# Redesigning a minibinder against aminodeoxychorismate/anthranilate synthase component 2

The starting design was a 63-residue minibinder with two helices, and it had no well-defined predicted position on its target, aminodeoxychorismate/anthranilate synthase component 2 from Bacteroidota. Every structure and binding effect described here was computed, not measured.

Target sequence: MKILLIDNNDSFTYNLLHLIKSVCNNNDSVEVCSSNGITEKKLADSTRIIISPGPGTPAEAKKFHKIIRSYEQQIPILGICLGHQIIAESYGAVTYNLTRPAHGIQSEISITDHTDIFRGMQSNIMAGRYHSWCVSSENLPDCLKITAADNAGNIMAISHCEYNIFGVQFHPESFMTDYGKIIMSNFLNLNQL

Starting binder sequence: NRKEEILERLEYIMYLLQQAIYKYDYEAANAGSYDYEYYKRRREYYQKIFDELRELYYKIQDQ

Predicted complex (target, then binder):
């Protein structure tokens, strides 16, 4: 596999890189790429794309929306935290600001769809959270389904109904997240080839 | 090959720095007001070093 990890100045990108490498085989490669260094060659050569928290600018957000829609049928894509929000927004979802931001907390997450990235996992896990925004369930686009939520009903994971496009609001690379290796391994092994 | 070895060493150092940043963020979030400033300053110190290494990493990668 050729895995492209897109870094947009996230505080946890290299913890995420460490997690990805921990579940890779010796024949797999992982490239960390700055969001400003993305090329069509890097994208086209990739067999998996992982988006860390998203851009601070409208131009960068527009670039990610284009990448997601251009490769959605060809390459499995996973968005984490802000990357999850960018994926949701590229399909027409909206976000809302939490009254109390989640910065460095652990909370219980209920998994409601045990296919694909959550295959073989128990229904409730503890997860690390670091976010002030959440994807709104109101008027969620029909092409997206909710695959995990917290106890208050906030969306914690989404998947595209047709394509291998996934988002998780929580941090699988966090020490506070149970089974982060299983989630990452399930994503990387989608379609097995 | 030397490029790949240098990048791997930097990746590991940056991983260790982000683990430290993560731990200080956690401690600051759970601290009383007295300890909050201590953890925040430590976090900022490691973040500055990390930002410099990240720039170096991408410069080496693009050579």

Each variant was made from, and compared with, the best design so far, called the template. Residues belong to the binder unless identified as the target's.

## M14I/Y15W/R54Y

This variant changed M14 and Y15 in helix 1 and R54 in helix 2, none of which had reliable contacts. It ranked lower than the starting design. Its placement was also uncertain, so the loss had no structural explanation.

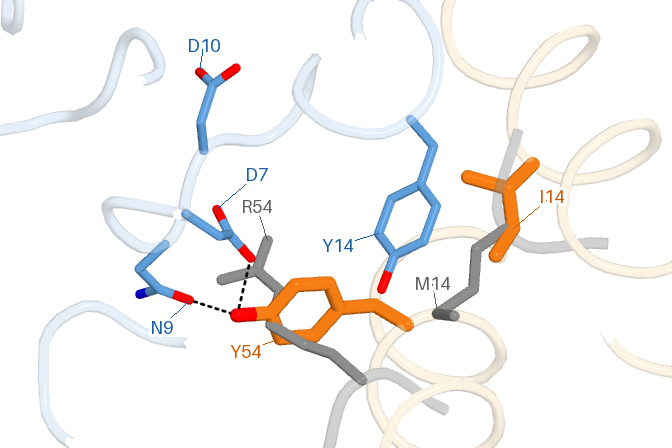
R54Y and M14I, with old side chains in gray, new ones in orange, and target D7, N9, D10 and Y14 in blue. The close-ups each come from a single predicted structure, whose polar contacts are dashed; only those that persist from model to model count as bonds in the text.

## Y15L/F50L

Leucine replaced an aromatic residue in each helix, Y15 and F50, whose partners were unknown. Predicted affinity was essentially unchanged. The smaller side chains left the binder without a settled position and were not kept.

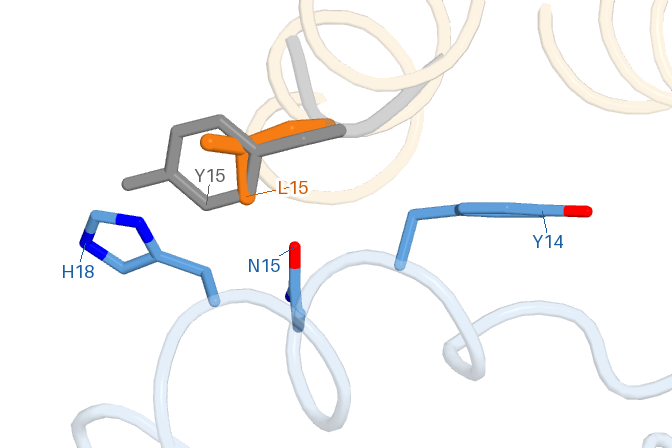
Y15L beside target Y14, N15 and H18.

## K48A

K48 in helix 2, with no assignable contacts, was shortened to alanine. The variant ranked about level with the template, which stayed in place. A48 made no consistent contact with the target, suggesting that this position mattered little to the interface.

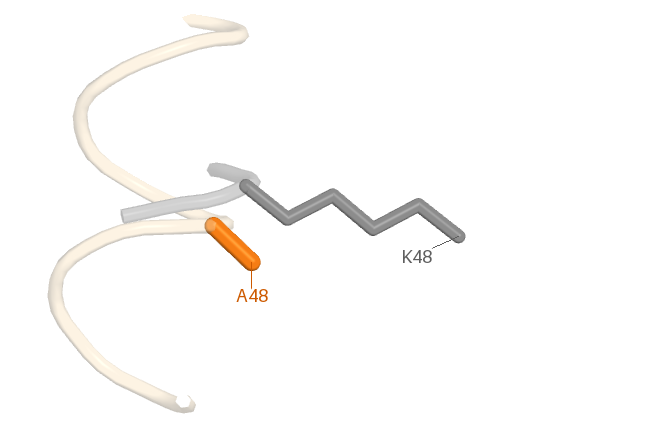
K48A, with no target residue near enough to be drawn.

## E8Y/Y58M

E8 in helix 1 became tyrosine and Y58 in helix 2 became methionine; neither original residue could be located reliably against the target. The pair was computed to be unfavorable. With the complex still poorly defined, the cause remained open.

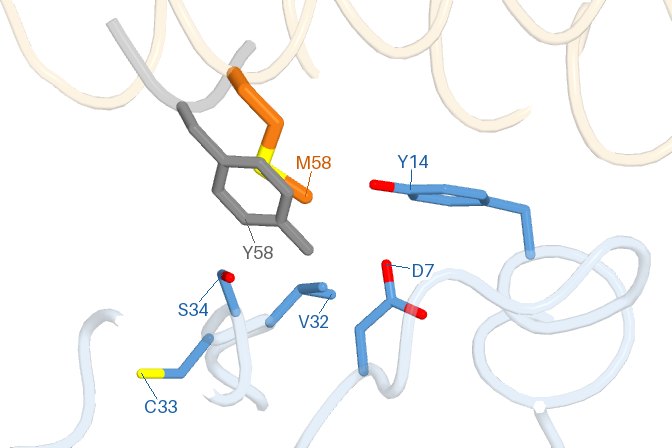
Y58M with target D7, Y14, V32, C33 and S34.

## E11R/A29F

In helix 1, the charge of E11 was reversed and A29 gained an aromatic ring, both at sites with undetermined partners. This variant came out behind in the prediction. It offered no trustworthy geometry from which to judge whether charge or bulk was responsible.

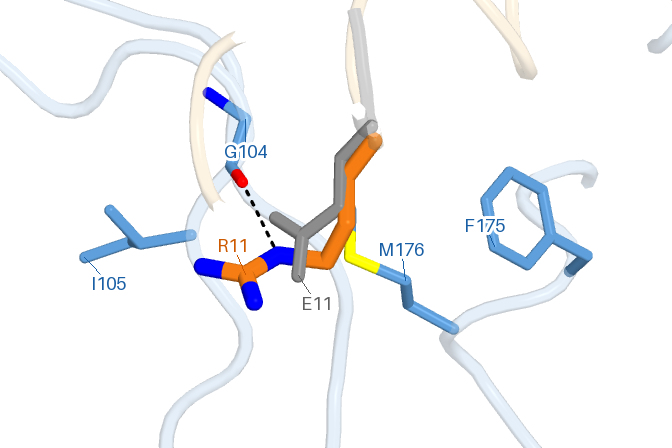
E11R, with the old binder laid onto the new pose, near target G104, I105, F175 and M176.

## Y57M/Q61N

Near the end of helix 2, Y57 became methionine and Q61 the shorter asparagine; their original contacts were unresolved. The result was a poorer predicted binder. Its docking was too uncertain to show why, and the starting design remained the template.

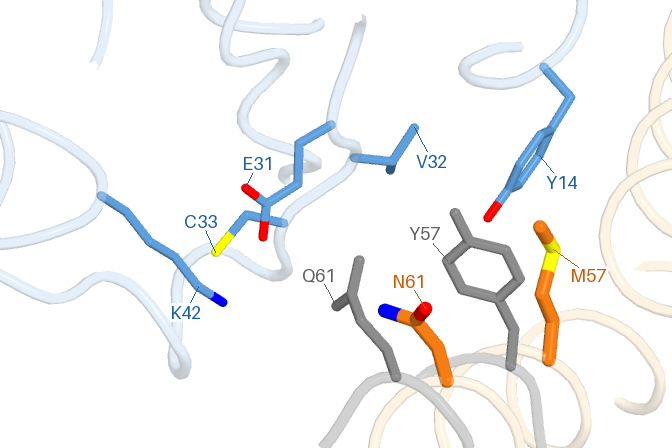
Y57M and Q61N with target Y14, E31, V32, C33 and K42.

## M14L/Y22E/D25M

Along helix 1, M14 became leucine, aromatic Y22 became glutamate, and acidic D25 became methionine. None had known partners beforehand. Predicted affinity was far higher, and this variant became the template.

The binder now had a defined position. L14 lay against target Y14, and M25 against target F12 and Y130. E22 fitted among target F12, Y130, S174 and F175, hydrogen bonding to target N15, Y130 and S174. This patch mixes aromatic rings with polar groups, so it plausibly suited nonpolar side chains beside a carboxylate that could accept hydrogen bonds. Because the mutations arrived together, none could be credited alone.

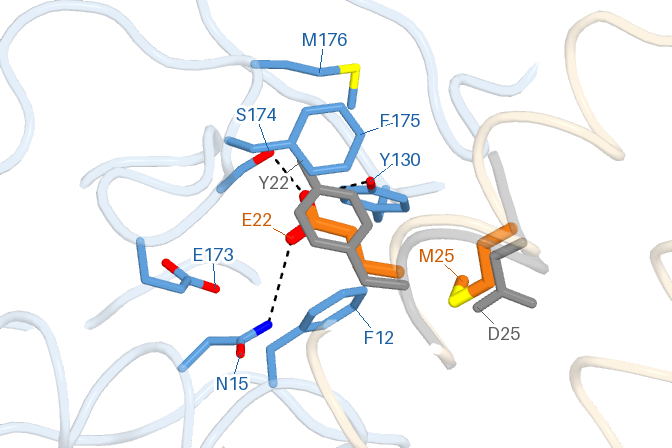
Y22E and D25M among target F12, N15, Y130, S174 and F175.

## N30R

N30 in helix 1, which only grazed target G104, was lengthened to arginine. The variant came out ahead in the prediction and was carried forward. R30 hydrogen bonded to the backbone of target G104, so the longer side chain may have helped by reaching this strand more easily.

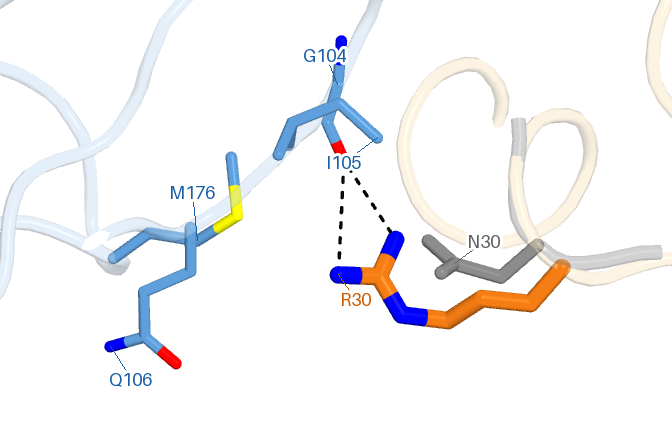
N30R near target G104, I105, Q106 and M176.

## Q18G/E55K

Glycine replaced Q18 in helix 1, and lysine replaced E55 in helix 2. Q18 had hydrogen bonded to the backbone of target D10, S11, T13, Y14 and N15 while resting against target S11, F12 and Y14. E55 had no persistent partner. The variant ranked far higher and became the template.

G18 only brushed target S11, F12 and N15, and K55 found no regular contact. Elsewhere, however, I21 and F50 settled against target S11, and R54 hydrogen bonded to the backbone of target N9. Removing the glutamine side chain may have let both helices sit better around this loop, although a contribution from E55K could not be excluded. A residue rich in hydrogen bonds can still be worth replacing.

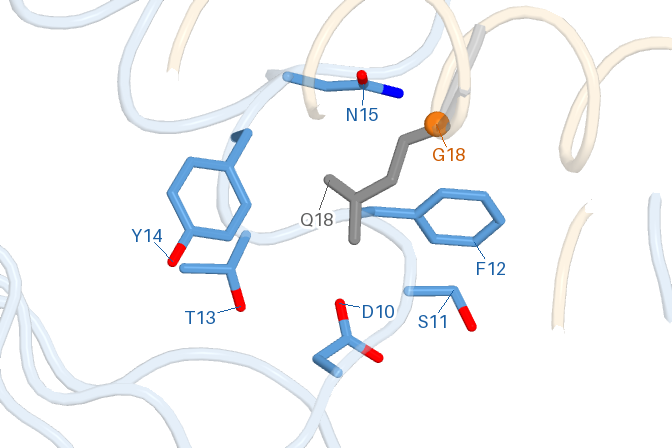
Q18G beside the target stretch from D10 to N15.

## G18I/Y58L

G18, in light contact with target S11, F12 and N15, became isoleucine. Y58, which hydrogen bonded to target D7 and lay across target D7, V32, C33 and S34, became leucine. Predicted affinity was far lower.

I18 pressed against the residues that glycine had brushed, while L58 only skimmed target Y14 and V32. E22 and R54 gained contacts, but E11 lost its packing against target Y14, as did Y15 against target Y14 and N15. Bulk at position 18 may have shifted helix 1, while leucine probably could not replace tyrosine's ring and hydroxyl.

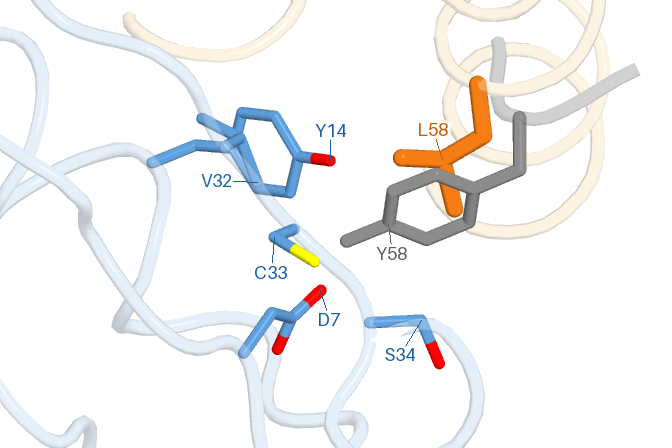
Y58L with target D7, Y14, V32, C33 and S34.

## E22P/A29H/R30V

These helix 1 mutations replaced E22, hydrogen bonded to target Y130 and S174; A29, at the fringe of target H103 and G104; and R30, bonded to the backbone of target G104. The combination was computed to be strongly unfavorable.

P22 still met target F12 and Y130 but made no hydrogen bonds, H29 grazed target H103, and V30 had no lasting contact. I21, M25 and Y26 lost packing, although K23 and Y57 gained some. Lost hydrogen bonds and proline's tendency to distort helices were both plausible causes.

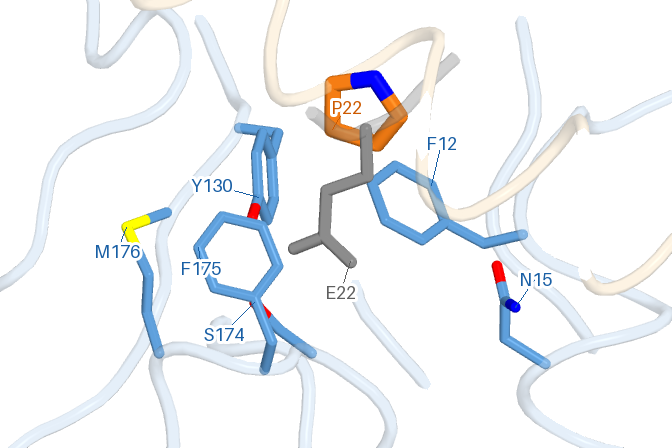
E22P among target F12, N15, Y130, S174, F175 and M176.

## E22R/Y58L

Arginine replaced E22 in the patch around target Y130 and S174, and leucine replaced Y58 over target D7 and V32 to S34. This variant was a poorer predicted binder than the template.

R22 kept glutamate's partners and added a salt bridge to target E173, whereas L58 scarcely reached target S34. Among other shifts, R54 exchanged its hydrogen bonds to the backbone of target N9 and D10 for a salt bridge with target D7. Both variants containing Y58L fell behind, which pointed to the lost tyrosine, though that mutation was never tested alone.

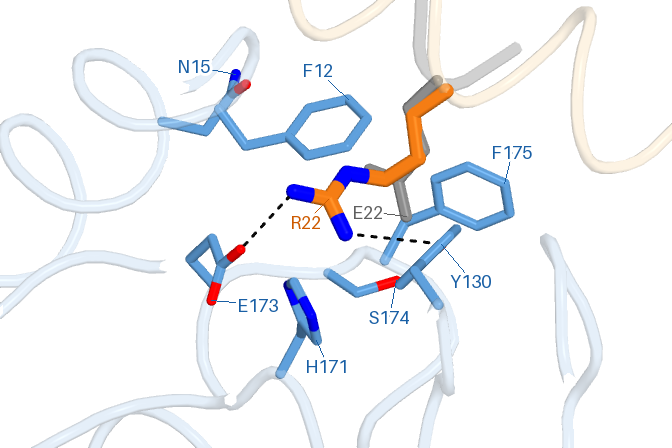
E22R with target F12, Y130, E173, S174 and F175.

## Q47Y

Q47 in helix 2, hydrogen bonded to target S11, became tyrosine. Predicted affinity hardly moved, and the template was retained. Y47 made only glancing contact with target S11, suggesting that the original hydrogen bond contributed little.

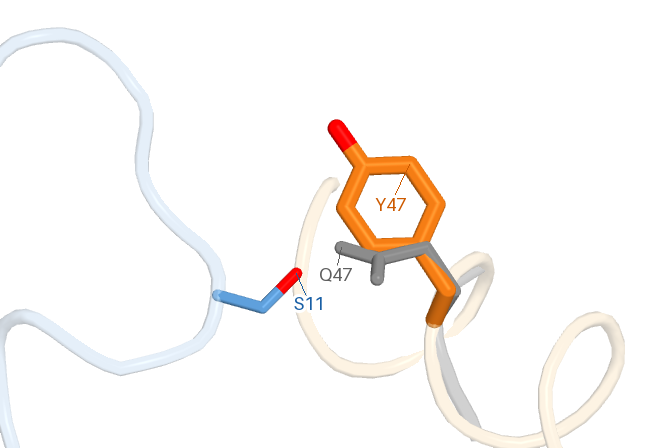
Q47Y beside target S11.

## L14V/Q19K/R30N

In helix 1, valine replaced L14, which rested on target Y14, and lysine replaced Q19, which grazed target N15. R30, bonded to target G104, reverted to asparagine. The variant ranked lower.

V14 and K19 kept similar contacts, but N30 lacked the hydrogen bond. I21 also lost its packing against target S11, while Y15 and R54 gained interactions. The reversion probably contributed, since N30R alone had been favorable in the prediction.

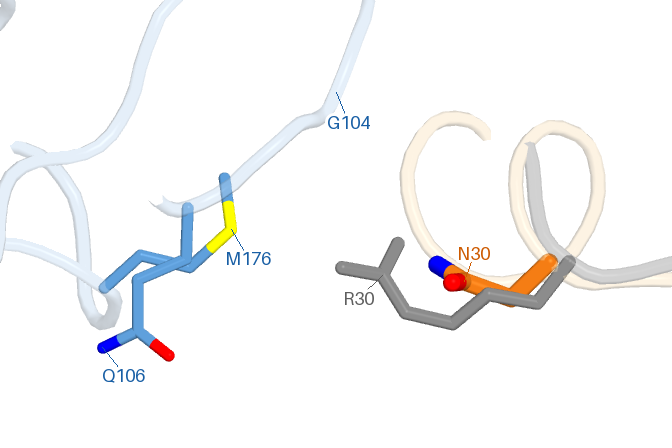
R30N near target G104, Q106 and M176.

## R30H

Histidine alone replaced R30, the hydrogen bond donor to the backbone of target G104. The two designs ranked about equally, and arginine stayed. H30 made only marginal contact with target G104, so the hydrogen bond alone could not account for arginine's advantage over asparagine. The contacts did not explain why histidine did as well.

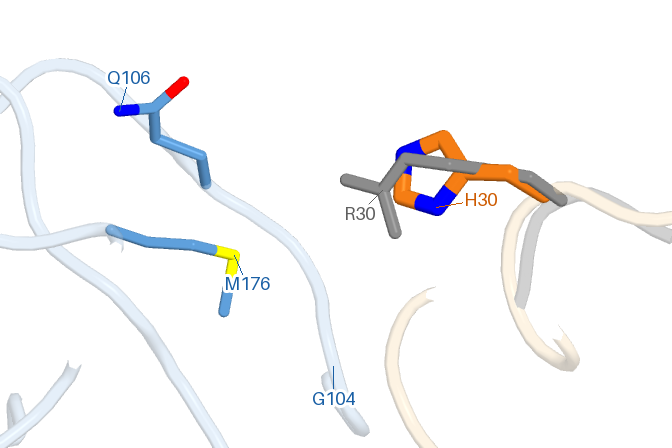
R30H near target G104, Q106 and M176.

## The final design: M14L/Q18G/Y22E/D25M/N30R/E55K

The best design combined M14L/Y22E/D25M, N30R and Q18G/E55K. It ranked far above the start and had a confidently predicted interface involving both helices.

Final binder sequence: NRKEEILERLEYILYLLGQAIEKYMYEAARAGSYDYEYYKRRREYYQKIFDELRKLYYKIQDQ

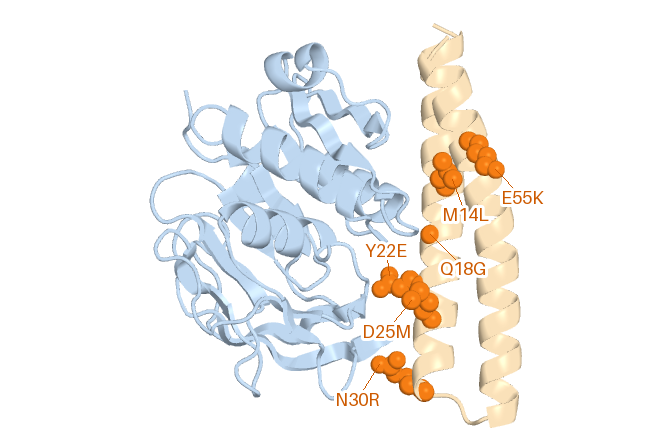
The final complex, with the target in pale blue, the binder in pale orange, and side chains that differ from the start as orange spheres.

## What the predictions favor against this target

On helix 1, the predictions favor nonpolar side chains against the target's aromatic rings: L14 and Y15 on target Y14, M25 on target F12 and Y130, and Y26 on target F175. Among these, position 22 suits a side chain that can hydrogen bond to target Y130 and S174, as glutamate did. Glycine appears preferable at 18, probably leaving room for I21 and F50 to meet target S11. At 30, arginine or histidine serves about equally.

On helix 2, the favored design has tyrosine at 58, covering target D7 and V32 to S34, and R54 bonding to the backbone of target N9 and D10. Y57 and Q61 engage target V32, while E11 on helix 1 adds a salt bridge to target K21; none of these was tested singly. Positions 47 and 48 each tolerated the substitution tried.

The changes to avoid, all inferred from combined mutations, are bulk at 18, proline at 22 and loss of the tyrosine at 58.